# Shaping a nanobody against a RelE/ParE toxin

The surface this nanobody covers combines strands and helices, with hydrophobic side chains lying among charged ones. It belongs to a type II toxin-antitoxin system RelE/ParE family toxin from Verrucomicrobiota. Every structure and outcome here comes from prediction, and none from measurement.

Target: MGGSPGPRSSTRMSWLLLVRPRVEQDLAEARDWYEAQVPGLGGDFLDEVAKVMELLATDPGRPPFYYRGFRRVLLRRFPYKVFYRVEGERVIVFRVLHGRRDHPRWLHGSHPHV

Starting binder: QVQLQESGGGLVQAGGSLRLSCTYSGQISEFAQFGWFRQAPGKERETVATIGLRLDVTQYADAVKGRFTISRDNAKDTVYLEMNSLKPEDTAVYYCASGSRSSGYFNFDNWGQGTQVTVSS

Numbering is sequential along each chain, with no antibody scheme applied. Each step makes substitutions in the parent, the best binder so far, and is compared with it.

## Step 1

Q: What follows from changing tyrosine 105 to arginine in CDR3?

A: The variant ranks worse. Tyr105 hydrogen-bonds to the target's Glu87 and packs against Glu87, Ile92 and Phe94. Arginine might pair with glutamate but probably replaces the ring's packing poorly, and no reliable pose emerges.

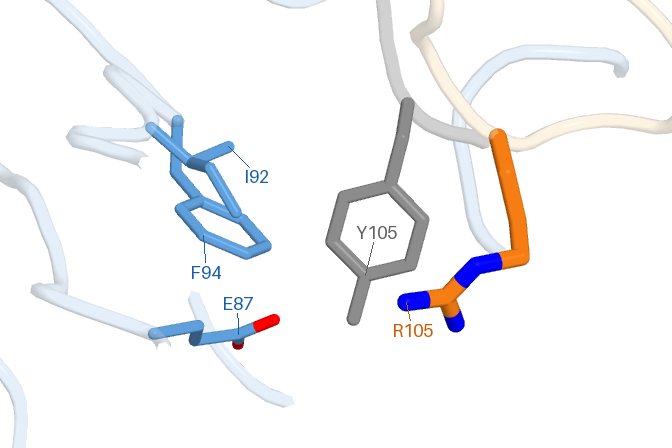
Tyrosine 105 (gray) to arginine (orange), with target residues Glu87, Ile92 and Phe94 (blue). Here and below, any dashes link polar atoms that lie close in one sampled model; the text follows the consensus of the predictions, so the two can differ.

## Step 2

Q: How do threonine 50 to tyrosine and arginine 54 to isoleucine in CDR2 fare with glycine 104 to aspartate in CDR3?

A: The calculation strongly disfavors them. In the parent, Thr50 rests on the target's Leu16, Arg54 rests on Leu46, and Gly104 grazes Arg20. The variant cannot be placed confidently, and no single substitution can be blamed.

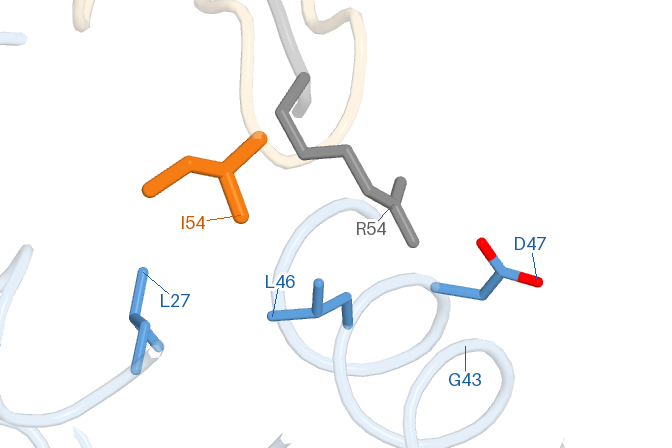
Arginine 54 to isoleucine, overlaid on the parent's pose, near target Leu27, Leu46 and Asp47.

## Step 3

Q: What about phenylalanine 31 to tyrosine in CDR1?

A: It ranks far worse. The binder's Phe31 lies against the target's Glu24, Leu27, Ala28 and Leu46. An added hydroxyl may be hard to accommodate in this particular arrangement, though the uncertain pose leaves that unconfirmed.

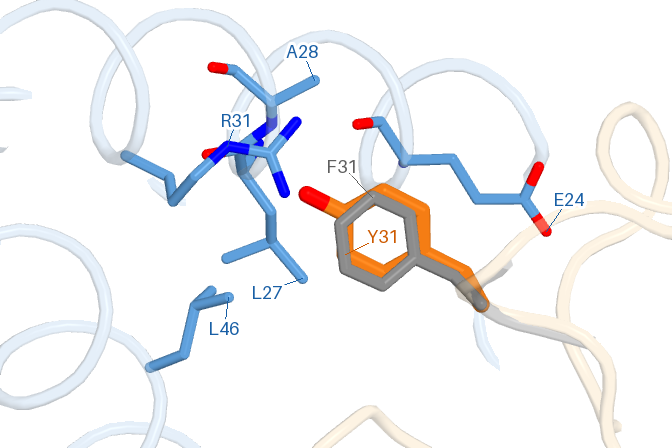
Phenylalanine 31 to tyrosine, overlaid on the parent's pose, near target Glu24, Leu27, Ala28 and Leu46.

## Step 4

Q: What if phenylalanine 31 to tyrosine comes with alanine 32 to valine in CDR1 and glycine 52 to leucine in CDR2?

A: The trio ranks better and becomes the parent. Tyr31 gives up the old ring's packing, and neither it nor Val32 makes steady target contact. Leu52 reaches the target's Val19, where glycine had no lasting contact, while the binder's Gln59 leaves Leu16. The new hydrophobic contact plausibly helps, but it is not tested alone. Tyrosine's effect at 31 evidently depends on its company.

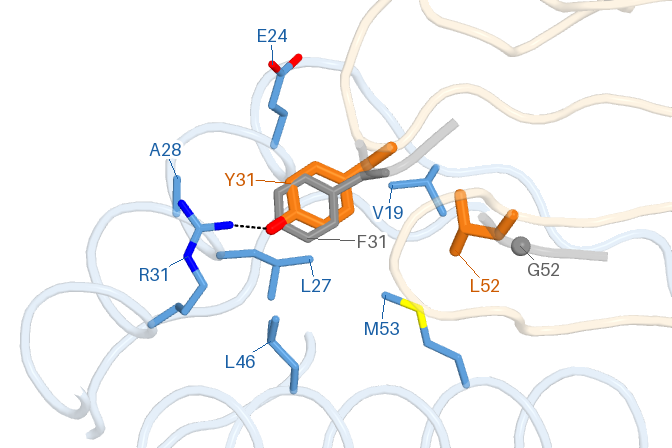
Phenylalanine 31 to tyrosine and glycine 52 to leucine, with target Val19, Glu24, Leu27 and Leu46.

## Step 5

Q: How does the binder take glutamine 33 to aspartate in CDR1, leucine 52 to isoleucine, and arginine 101 to aspartate in CDR3?

A: The result ranks far worse. The parent's Gln33 brushes target residues 17 to 19, Leu52 meets Val19, and Arg101 forms a salt bridge with Glu24. Reversing that charge could repel Glu24, but the pose is unreliable and the three effects are inseparable.

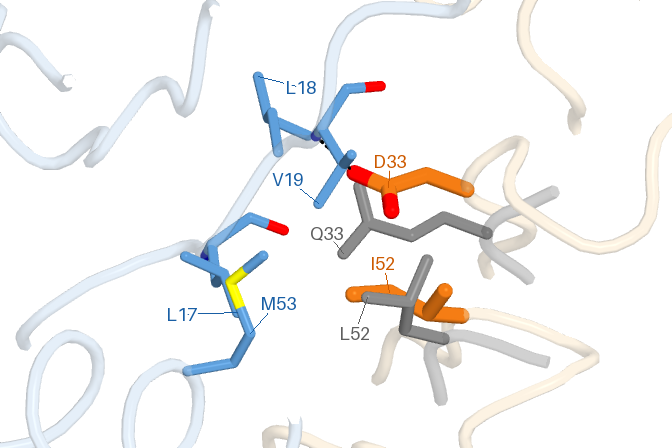
Leucine 52 to isoleucine and glutamine 33 to aspartate, with target Leu17, Leu18, Val19 and Met53.

## Step 6

Q: What comes of leucine 52 to alanine and leucine 55 to aspartate in CDR2, plus serine 103 to arginine in CDR3?

A: This set is heavily disfavored by the calculation. Leu55 sits among the target's Leu27, Leu46, Val49, Ala50 and Met53, an oily patch ill suited to a charge. Alanine also offers less reach toward Val19, while Ser103 only skims Val114. Without a dependable pose, these explanations remain inferences.

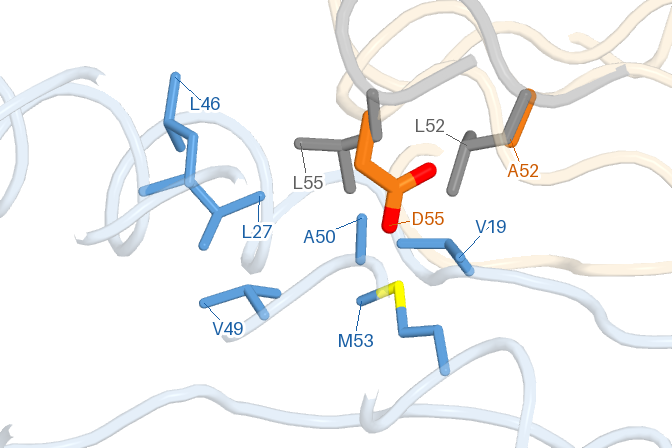
Leucine 55 to aspartate and leucine 52 to alanine, overlaid on the parent's pose, near target Val19, Leu46 and Met53.

## Step 7

Q: And leucine 52 to proline, leucine 55 to tyrosine and serine 103 to threonine?

A: Together they rank far worse. No convincing pose appears, and both leucines that packed on the target are gone. Proline may distort CDR2, or tyrosine may crowd the patch around the target's Leu46.

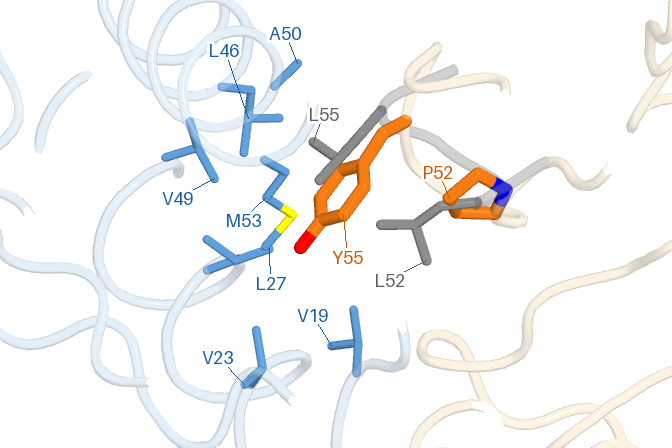
Leucine 55 to tyrosine and leucine 52 to proline, overlaid on the parent's pose, near target Val19, Leu46 and Met53.

## Step 8

Q: What does tyrosine 105 to arginine do in the current parent?

A: The ranking is essentially unchanged, and the parent stays. Tyr105 now only brushes the target's Leu18 and Arg20, and arginine just grazes Pro21. Unlike in step 1, the ring seems to have little packing to lose.

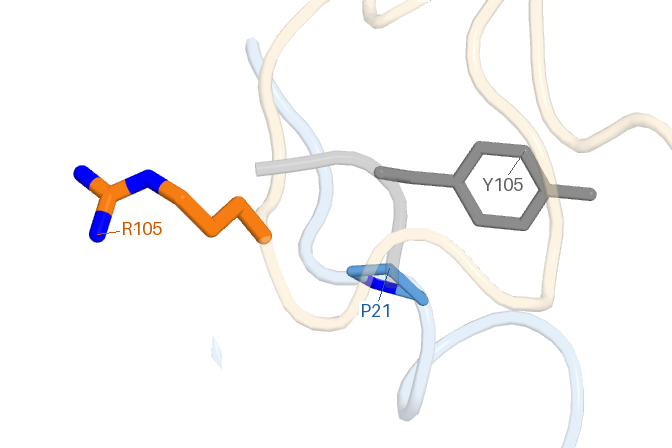
Tyrosine 105 to arginine near target Pro21, with the parent overlaid on the new pose.

## Step 9

Q: How does glycine 99 to proline in CDR3 fare?

A: It is strongly favored by the calculation and is carried forward. Glycine has no steady contact, whereas Pro99 packs on the target's Leu18. The binder's Gln33 gains a hydrogen bond to the Val19 backbone, and the Gly104 backbone gains one to Arg20, though Leu55 loses Met53. Proline probably both adds hydrophobic surface and steadies the loop.

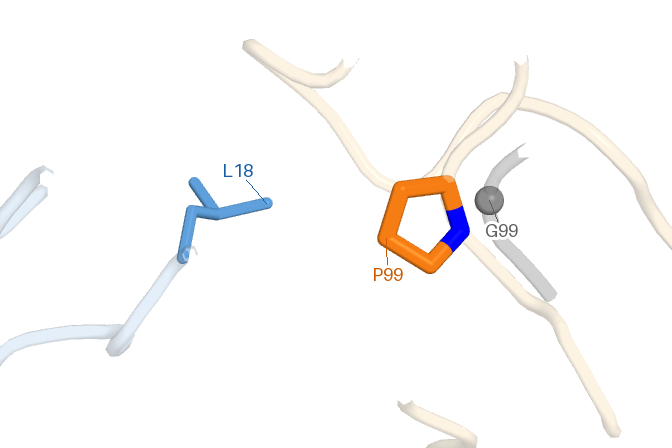
Glycine 99 to proline, with target Leu18.

## Step 10

Q: What is the effect of leucine 55 to tryptophan?

A: The design ranks far worse. In this parent Leu55 packs on the target's Leu46; tryptophan hydrogen-bonds to that residue's backbone and covers Val49, Ala50 and Met53. Other contacts form too, but the binder's Glu30 and Tyr31 lose their bonds to the target's Arg31, and Gln33 leaves Leu18. The bulky ring may gain local contact at the expense of the wider fit.

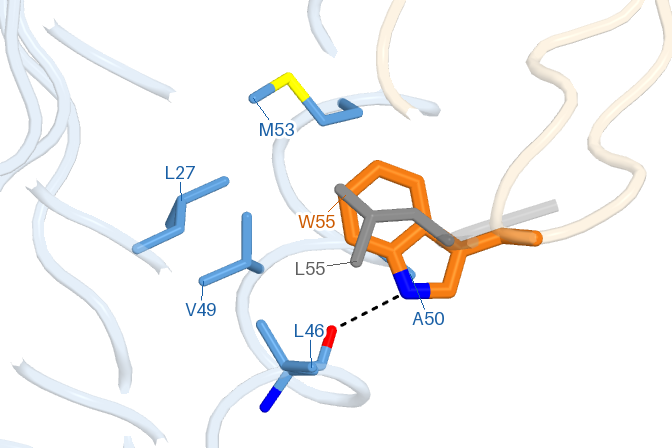
Leucine 55 to tryptophan, with target Leu46, Val49, Ala50 and Met53.

## Step 11

Q: Where does serine 29 to aspartate in CDR1 lead?

A: It ranks about level, so serine stays. Ser29 hydrogen-bonds to the target's Glu24, while aspartate makes no lasting contact. The binder's Arg54 picks up a salt bridge to Glu24, perhaps offsetting this loss and the lost bonds to the target's Arg31.

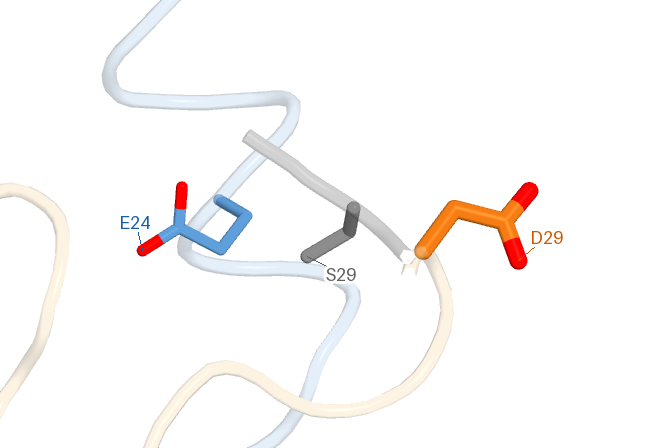
Serine 29 to aspartate, with target Glu24.

## Step 12

Q: What happens with glutamine 33 to tyrosine, tyrosine 105 to leucine and, also in CDR3, asparagine 107 to glutamate?

A: The calculation disfavors them by a wide margin. Gln33 hydrogen-bonds to the target backbone at Leu17 and Val19, a pairing tyrosine is unlikely to reproduce. Tyr105 rests on Pro21, and Asn107 lightly touches Leu18 and Arg90. Losing the glutamine is a plausible cause, but it is not isolated and the pose is uncertain.

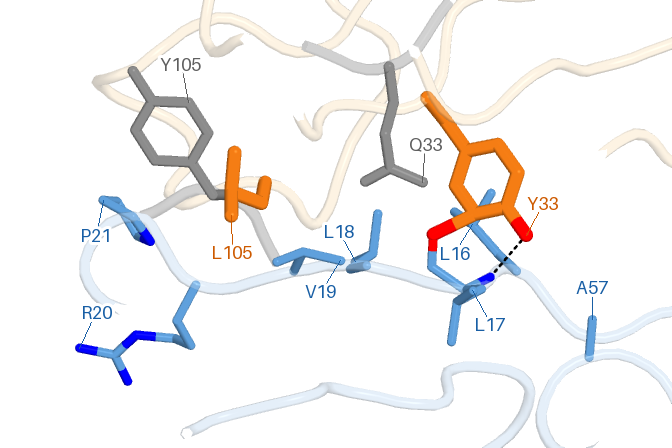
Glutamine 33 to tyrosine and tyrosine 105 to leucine, with target Leu17, Leu18, Val19 and Pro21.

## Step 13

Q: What does leucine 52 to tyrosine bring?

A: This variant ranks better and takes over as parent. Tyr52 keeps leucine's contact with the target's Val19, adds packing on Glu24 and Met53, and hydrogen-bonds to Glu24. The pose shifts: the binder's Arg54 forms a salt bridge with Glu24 and Leu55 reaches Leu27, while Ser29, Glu30 and Tyr31 lose contacts. A ring with a polar tip appears to suit this boundary between oily and acidic surface.

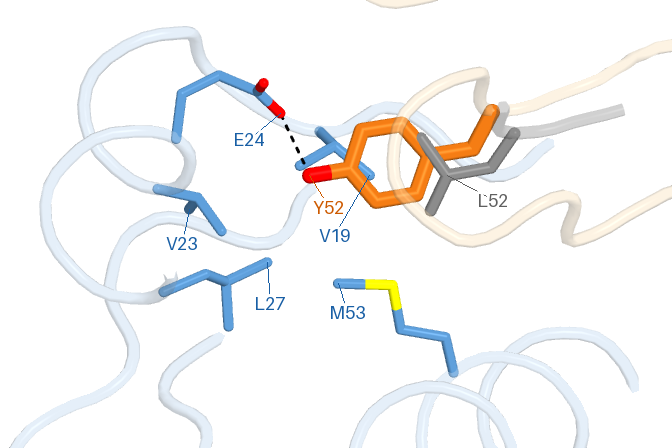
Leucine 52 to tyrosine, with target Val19, Glu24 and Met53.

## Step 14

Q: How does phenylalanine 106 to methionine in CDR3 compare?

A: The calculation has no clear preference, and phenylalanine is kept. Methionine loses the packing on the target's Arg20 but retains Ile92, Phe94 and the hydrogen bond from its own backbone to Arg90. A sizable hydrophobic side chain seems sufficient.

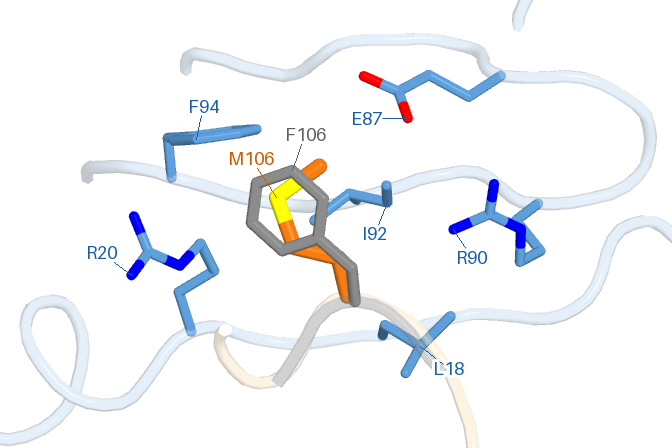
Phenylalanine 106 to methionine, with target Arg20, Arg90, Ile92 and Phe94.

## Step 15

Q: What of tyrosine 52 to glutamate, arginine 54 to glycine and phenylalanine 106 to glycine?

A: The combination ranks far worse. It removes both side chains that bond to the target's Glu24, puts a like charge nearby, and strips the group covering Ile92 and Phe94. Any of these could explain why no trustworthy pose is found.

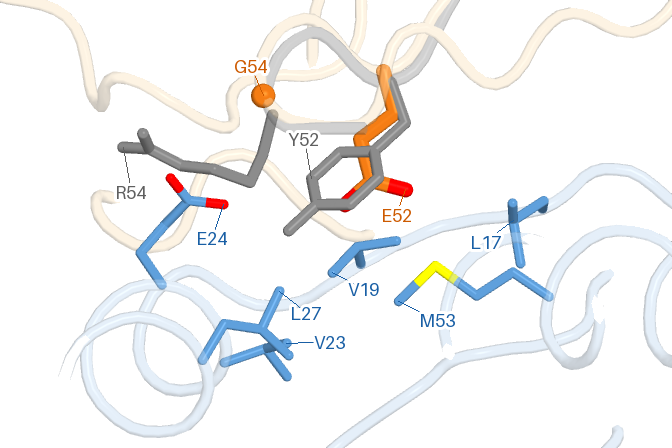
Tyrosine 52 to glutamate and arginine 54 to glycine, overlaid on the parent's pose, near target Val19, Glu24 and Met53.

## Step 16

Q: How does valine 57 to isoleucine in CDR2 fare?

A: It ranks much the same, and valine remains. Isoleucine keeps the target's Ala50 and Met53 and adds Leu17 and Glu54. The binder's Thr50 gains Leu16 while Gln59 loses Ala57. The extra carbon seems to fit without a net benefit.

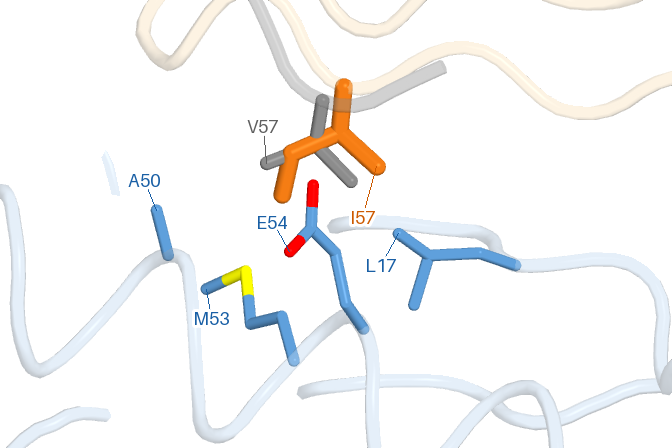
Valine 57 to isoleucine, with target Leu17, Ala50, Met53 and Glu54.

## The resulting design

The best design comes from step 13 and carries Tyr31, Val32, Tyr52 and Pro99. It ranks far better than the start, and its interface is predicted with confidence.

Final binder: QVQLQESGGGLVQAGGSLRLSCTYSGQISEYVQFGWFRQAPGKERETVATIYLRLDVTQYADAVKGRFTISRDNAKDTVYLEMNSLKPEDTAVYYCASPSRSSGYFNFDNWGQGTQVTVSS

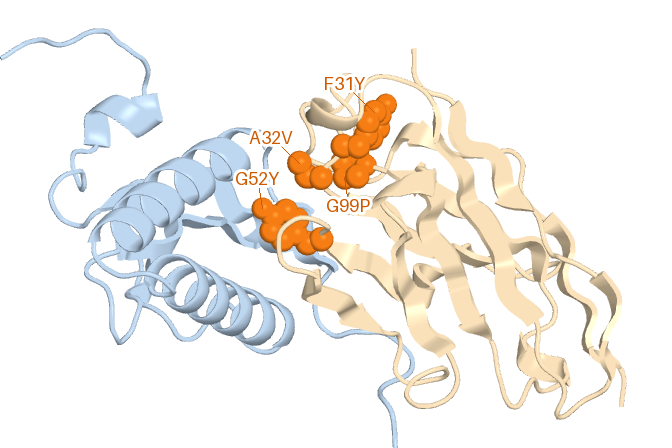
The whole final complex, with the target pale blue, the binder pale orange and side chains that differ from the start as orange spheres.

## What this target wants

Along the target's strand, the predictions favor proline at binder position 99, against Leu18. Gln33 and Gln59 supply amides that bond to the target backbone between Trp15 and Val19, and Phe108 covers Leu16 and Leu18. Position 106 accepts phenylalanine or methionine over Ile92 and Phe94.

On the helical side, they favor tyrosine at binder position 52, spanning the target's Val19, Met53 and Glu24, with Arg54 also pairing with Glu24. Leucine suits position 55 in the patch around Leu46, and valine or isoleucine suits 57.

The calculation disfavors tryptophan at 55 and, less certainly because they come in combinations, aspartate or tyrosine there, acidic residues at 52 or 101, and replacing Gln33. Binder positions 31 and 105 show that a substitution must be judged in the context of the residues and pose around it.